Side-chain swaps in a minibinder against an Lrp/AsnC family regulator

The target is a leucine-responsive transcriptional regulator of the Lrp/AsnC family from Eubacteriales, possibly a single domain of the protein. Its site spans helices, loops and a strand, with aromatic, aliphatic and polar side chains.

Target sequence: MDSIDYNILKLLKNDGRISHEKIAQVVKLSRPAVRSRIVAMEQAGIIEGYSTLVNYDAFGFNIRVFVYVKVMNMSYKNVIRAIYDAVPNQLMIEEYFRISGEWCILLHVMCHSQENITTFVDEILRIESVVATNTVFIFKS

The starting design is a helical minibinder of 73 residues: SEIERLEREIADLLRRLIAAGDPEAASLLIVHEHYAAMRAKLVPPTPGQARKFIRKLRAYADSLERRLARAQQ

Structure prediction before any mutation:
Amino acid sequence: MDSIDYNILKLLKNDGRISHEKIAQVVKLSRPAVRSRIVAMEQAGIIEGYSTLVNYDAFGFNIRVFVYVKVMNMSYKNVIRAIYDAVPNQLMIEEYFRISGEWCILLHVMCHSQENITTFVDEILRIESVVATNTVFIFKS
Amino acid sequence: SEIERLEREIADLLRRLIAAGDPEAASLLIVHEHYAAMRAKLVPPTPGQARKFIRKLRAYADSLERRLARAQQ
């Protein structure tokens, strides 16, 4: 990855909708040369993909929490499946992590109401191998 | 599979509720589509998990059908 590739990456990070023609003008290459470099970075896994930032508050997801889940003596994959099957309709698990230490699973959750959280935590605690949860509210800054 | 069929049915019902002006249907569809995509990446359910989840999806689809019927009166 050379300095030209780095500059292309910076432009894409700043504006994922930037045209290859505009990139080519900035880095002083032809459009096909820019495309070739981008494809190479994608194939190498340097560019993992493209996404859109969505304001989920616009859809009523105004509450964000971390839910820590302690699991004993079970496959984490089966517990993750059970957690996803138990979610209420107005709650979204944006992402989950397998984490080290006392807590085994961390969920990043957004939802419409505190009742959504209570219902969800109650369902998680019904999963056989789940021994504890801890919910931490994320304050908006 | 039966889960996939029910997931498509629920998505269709939610789209029809959006078209009927239901104020919550868009957020419900976002959640539904998110979980359908995420479940496809998880380990397959056990037969018991699948039966329980199918009952949950059927109940949800039935409630959406009733809600749509009210919105179209």

All structures and binding effects here come from computation rather than measurement. Each mutant is made from, and compared with, the best design so far, called the parent. Swaps always refer to the binder.

The first mutant combines S27G and F53L. Ser27, in the binder's second helix, rests against target Phe59, and Phe53, in the third helix, lies on target Asp85. Computed binding goes up, and this becomes the parent. Gly27 only grazes Phe59, Leu53 still meets Asp85, and binder Val31 loses touch with target Asn89. These contacts do not explain the gain, and neither swap can be credited alone.

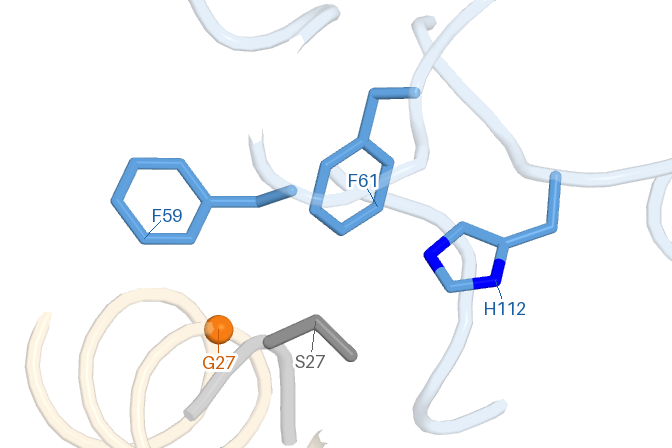
S27G, with the old side chain in gray, the new residue in orange, and target Phe59, Phe61 and His112 in blue. Each close-up shows one of several predicted models, with close polar atoms joined by dashes; a bond that most other predictions lack is treated as absent in the text.

Next comes L42I, in the loop between those helices, where leucine sits against target Arg81 and Tyr84. The swap is predicted to impair binding, so Leu42 stays. Isoleucine reaches the same residues, but branching next to the backbone may suit this loop less well.

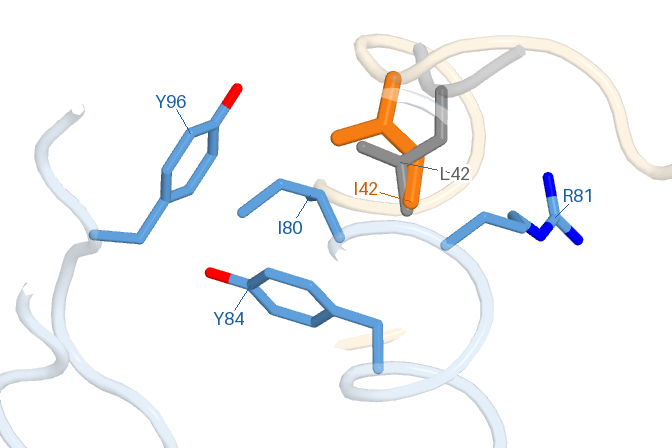
L42I beside target Ile80, Arg81, Tyr84 and Tyr96.

L42F and L53I together replace the leucine on target Arg81 and Tyr84 and the one on target Asp85. Predicted binding is weaker, and both swaps are dropped. Phe42 additionally reaches target Ile80, and Ile53 keeps Asp85. Binder Val43 leaves target Lys77, while binder Arg39 is no longer near the like-charged target Arg81. The ring may displace the loop, although Ile53 could also be responsible.

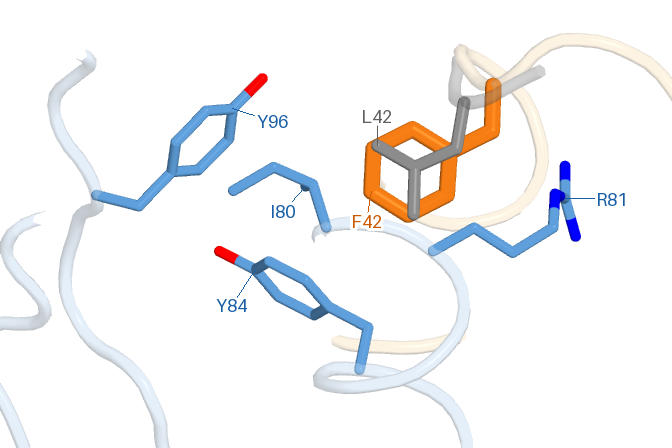
L42F with target Ile80, Arg81, Tyr84 and Tyr96.

Another mutant pairs L42Y, again at target Arg81 and Tyr84, with Y60H, where a third-helix tyrosine leans on target Asn89. Computed binding goes down sharply, and the parent stands. The binder cannot be placed reliably, so there are no new contacts to interpret. A poor fit for tyrosine would agree with the earlier swaps at position 42, but its effect is not isolated.

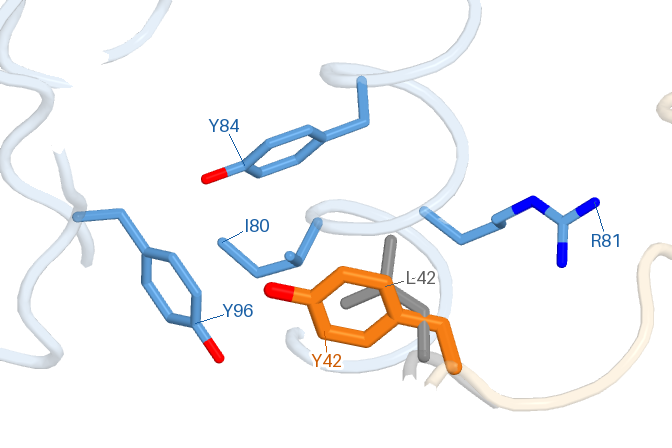
L42Y near target Ile80, Arg81, Tyr84 and Tyr96.

V31A trims a second-helix valine that touches target Phe61 and Met92, while L53F restores the original ring at target Asp85. The pair is predicted to be tolerated, with no clear gain, and is not kept. Ala31 retains only Met92, Phe53 meets Asp85, and binder Ala26 now reaches target Phe59. The swaps could each be neutral, or they could cancel.

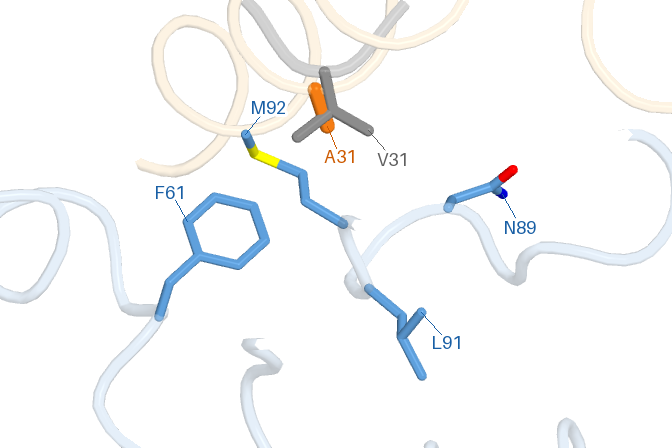
V31A among target Phe61, Asn89, Leu91 and Met92.

V31A is then paired with E9R. Val31 contacts target Phe61 and Met92, whereas Glu9, in the first helix, has no lasting target partner. The combination is predicted to improve binding and becomes the parent. Again Ala31 keeps Met92 and binder Ala26 gains target Phe59, as though a smaller side chain lets the helix settle differently. Arg9 makes no steady contact. The different outcome could reflect its charge acting at a distance, the retention of binder Leu53, or both.

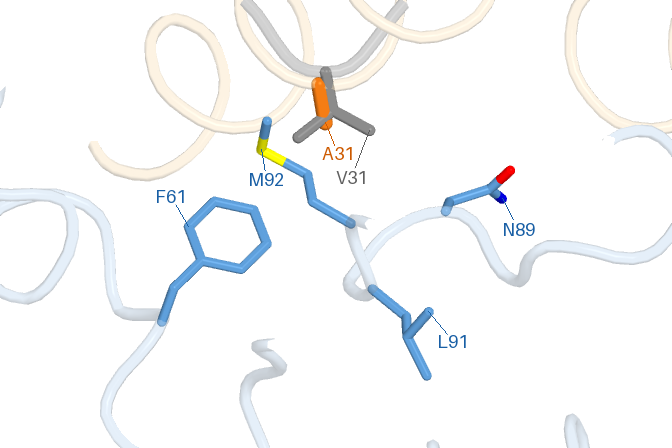
V31A facing target Phe61, Asn89, Leu91 and Met92.

The single swap Y35N replaces a second-helix ring lying against target Tyr84 and Val87. Predicted binding is much stronger, and Asn35 is carried forward. It keeps Val87 and hydrogen-bonds to the backbone of target Leu91 and Ile93, as tyrosine does in the starting design but not in the immediate parent. Elsewhere, binder Leu28 gains target Gln90, binder Ala31 meets target Phe61, and binder His34 bonds to the backbone of target Glu94. An amide can both donate and accept hydrogen bonds, and this short one probably satisfies the strand's backbone while letting the helix sit closer.

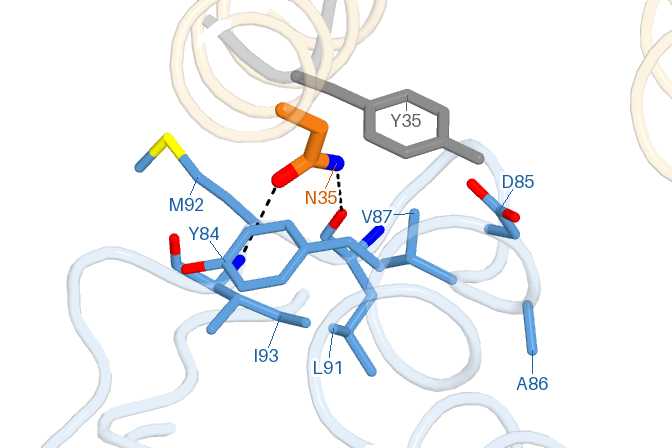
Y35N with target Tyr84, Val87, Leu91, Met92 and Ile93.

M38I changes a second-helix methionine resting on target Tyr84 and Tyr96, and L53N changes the leucine at target Asp85. The pair is predicted to be damaging and is discarded. Ile38 touches both tyrosines, Asn53 adds a hydrogen bond to Asp85, and binder Arg39 forms a salt bridge with that aspartate. The polar gains may not repay the cost of shedding water, or isoleucine may fit the rings less well than flexible methionine.

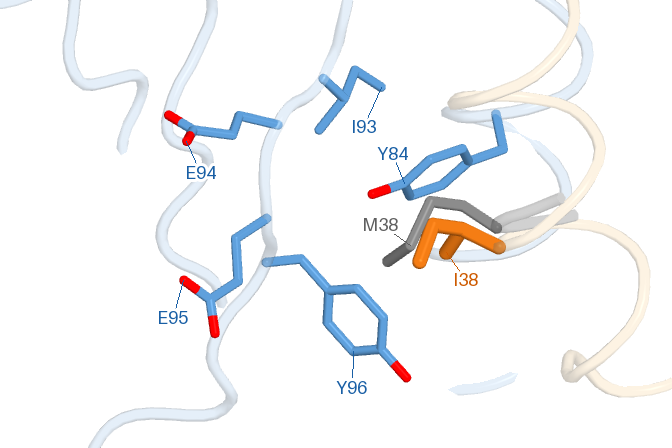
M38I beside target Tyr84, Ile93, Glu94 and Tyr96.

In the mutant with E24Q and Y60H, the old second-helix glutamate just brushes target Gln90 and the old tyrosine lies on target Asn89. Computed binding is essentially unchanged, so the parent remains. Gln24 has no stable partner, while His60 stays on Asn89 and adds a hydrogen bond without evident benefit. This tolerance suggests that L42Y is the main problem in the earlier pairing with Y60H.

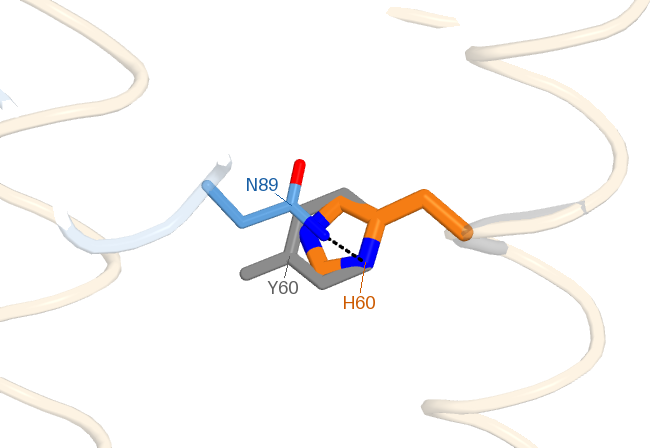
Y60H next to target Asn89.

Q49E and L53I both fall in the third helix. Gln49 skims target Asn78, Arg81, Ala82 and Asp85, and Leu53 rests on that same aspartate. Predicted binding is weaker, and neither swap is retained. Glu49 holds no steady contact, Ile53 keeps Asp85, and binder Asn35 loses target Val87. Repulsion between Glu49 and Asp85 is plausible, but L53I also appears in an earlier setback and may contribute.

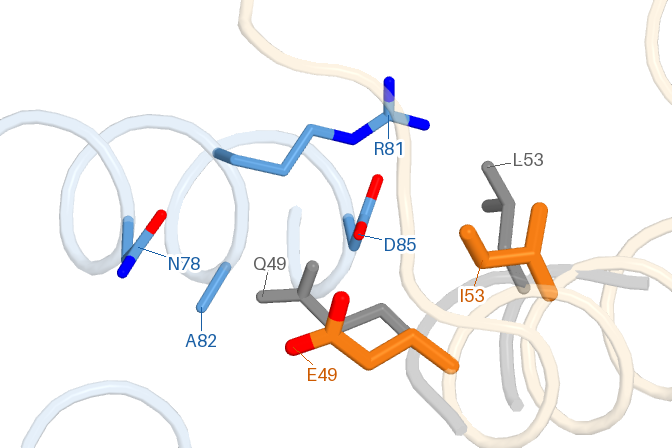
L53I and Q49E with target Asn78, Arg81, Ala82 and Asp85.

In the second helix, L28Q alters a leucine on target Asn89 and Gln90, and I30G removes a side chain nestled against target Tyr56, Phe59 and Phe61. This mutant is predicted to impair binding severely and is set aside. Gln28 keeps only Gln90, and Gly30 leaves the aromatic cluster, scarcely reaching target Met92. Lost hydrophobic packing is a likely cause, and glycine may also loosen the helix.

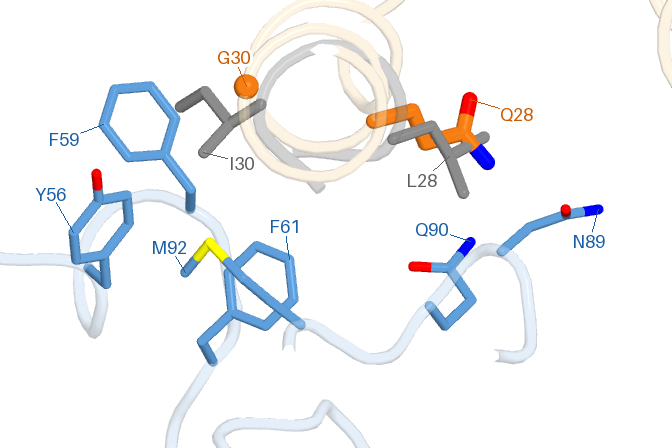
I30G and L28Q with target Tyr56, Phe59, Phe61, Asn89, Gln90 and Met92.

I30G is next combined with E24D, changing the isoleucine on the target's aromatic cluster and the glutamate at the fringe of target Gln90. Computed binding goes down, leaving the parent in place. Gly30 again only grazes target Met92, Asp24 has no lasting contact, and binder Asn35 shifts from target Val87 to Met92. The shared glycine is the likeliest cause of both declines, and the larger one hints that binder Leu28 matters too.

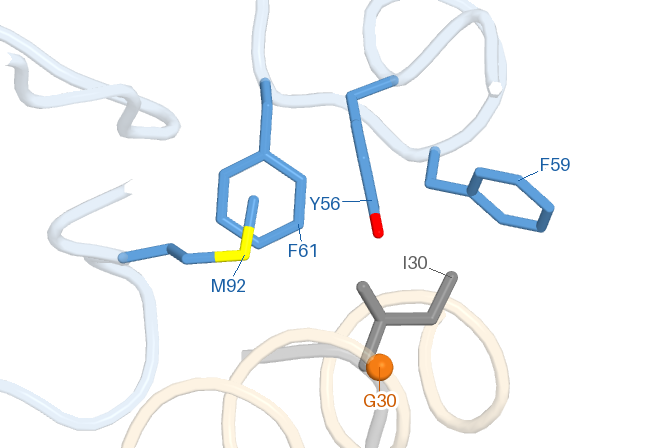
I30G opposite target Tyr56, Phe59, Phe61 and Met92.

Q49W comes with K56V. Gln49 lightly touches target Asn78, Arg81, Ala82 and Asp85, while Lys56, further along the third helix, hydrogen-bonds to the backbone of target Asp85 and Val87. Predicted binding is far weaker, and the parent is kept. Trp49 lies against target Ala82, Ala86 and Ile127, binder Ile30 gains target Met92, and binder Lys52 forms a salt bridge with target Glu123. Val56, however, has no steady contact. Losing lysine's bonds to backbone carbonyls may outweigh the additions, or the bulky tryptophan may disturb the fit.

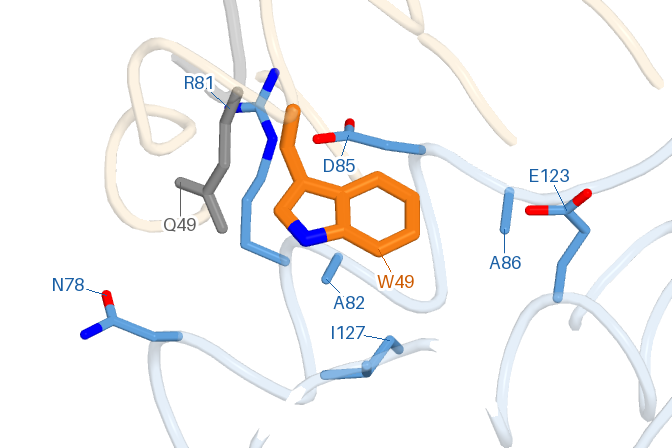
Q49W among target Ala82, Asp85, Ala86, Glu123 and Ile127.

L28I and P45M change the leucine on target Asn89 and Gln90 and a loop proline on target Arg81. Together they are predicted to be damaging and are not adopted. Ile28 loses Asn89, Met45 keeps Arg81, and binder Arg39 gains a backbone hydrogen bond to Arg81. The cost could lie in reduced packing at position 28 or in a loop made floppier without proline.

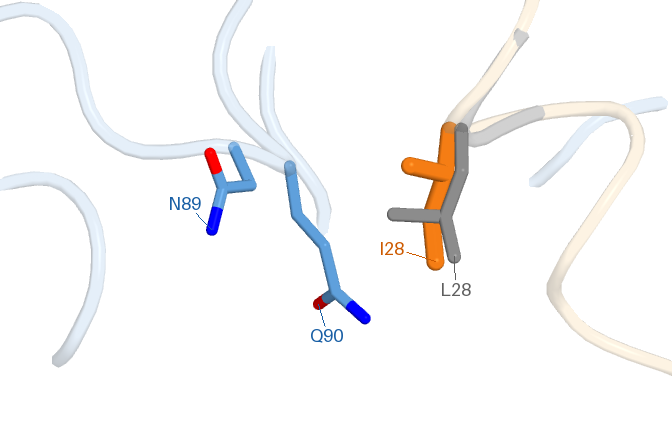
L28I beside target Asn89 and Gln90.

A31S adds a hydroxyl to the alanine that now sits against target Phe61. Computed binding goes down, so alanine stays. Ser31 keeps Phe61 and bonds to the backbone of target Asn89, but binder Asn35 and Arg39 lose their bonds to the backbone of target Ile93 and Tyr84, respectively. The new bond seems to come at the expense of a better arrangement nearby.

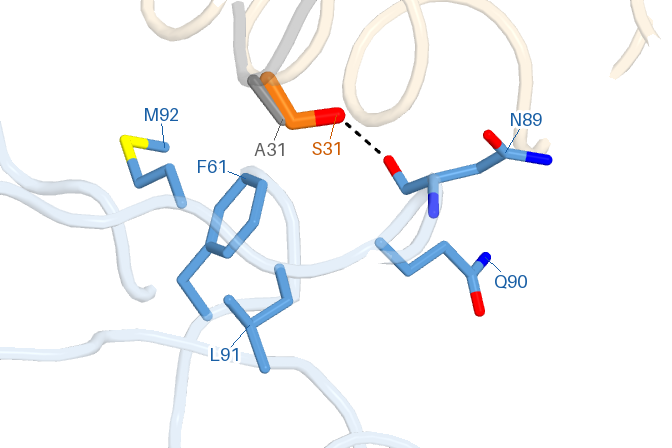
A31S with target Phe61, Asn89, Gln90, Leu91 and Met92.

E24L and A26E change second-helix residues that respectively brush target Gln90 and rest on target Phe59. Predicted binding is about the same, and the parent is retained. Leu24 finds no steady partner, and Glu26 still touches Phe59. Both positions probably lie at the rim of the interface, where side chains have room to vary.

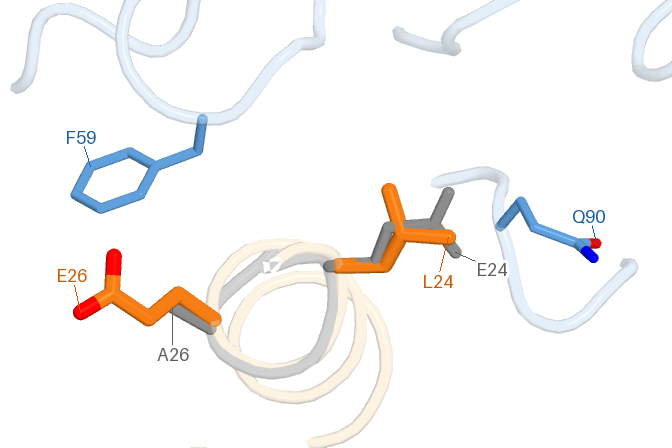
A26E and E24L near target Phe59 and Gln90.

The best design overall is the parent established by Y35N. It carries E9R, S27G, V31A, Y35N and F53L, and its predicted binding is much stronger than that of the starting design.

Final sequence: SEIERLERRIADLLRRLIAAGDPEAAGLLIAHEHNAAMRAKLVPPTPGQARKLIRKLRAYADSLERRLARAQQ

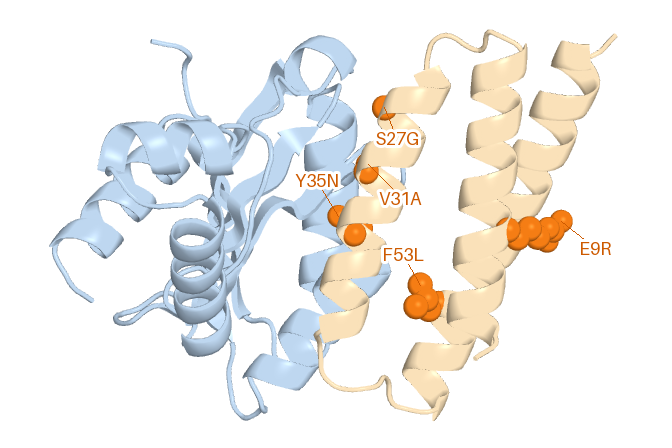
The whole final complex, with the target in pale blue, the binder in pale orange, and side chains that differ from the start as orange spheres.

Against this target, the predictions favor a binder whose second helix hydrogen-bonds to the strand backbone at target Leu91, Ile93 and Glu94. Binder Asn35 and His34 supply those bonds, and the short amide at 35 is the only gain traced to a single swap. Hydrophobic side chains flank them: binder Ile30 and the small Ala31 face the aromatic cluster around target Phe61, while binder Met38 and Leu42 cover target Tyr84 and Tyr96. Leucine fares best of the residues tried at 42.

With less certainty, because the evidence comes from paired swaps, the predictions also favor binder Leu28, Pro45 and Leu53, along with a long hydrogen-bond donor such as Lys56 to reach the target backbone. Binder positions 24, 26 and 60 appear more forgiving. The changes to avoid are glycine at 30, serine at 31, isoleucine or an aromatic ring at 42, and probably valine at 56 or an acidic or bulky residue at 49. An added hydrogen bond or salt bridge is not enough to raise computed binding here, and preserving the existing backbone bonds and close packing appears to matter more.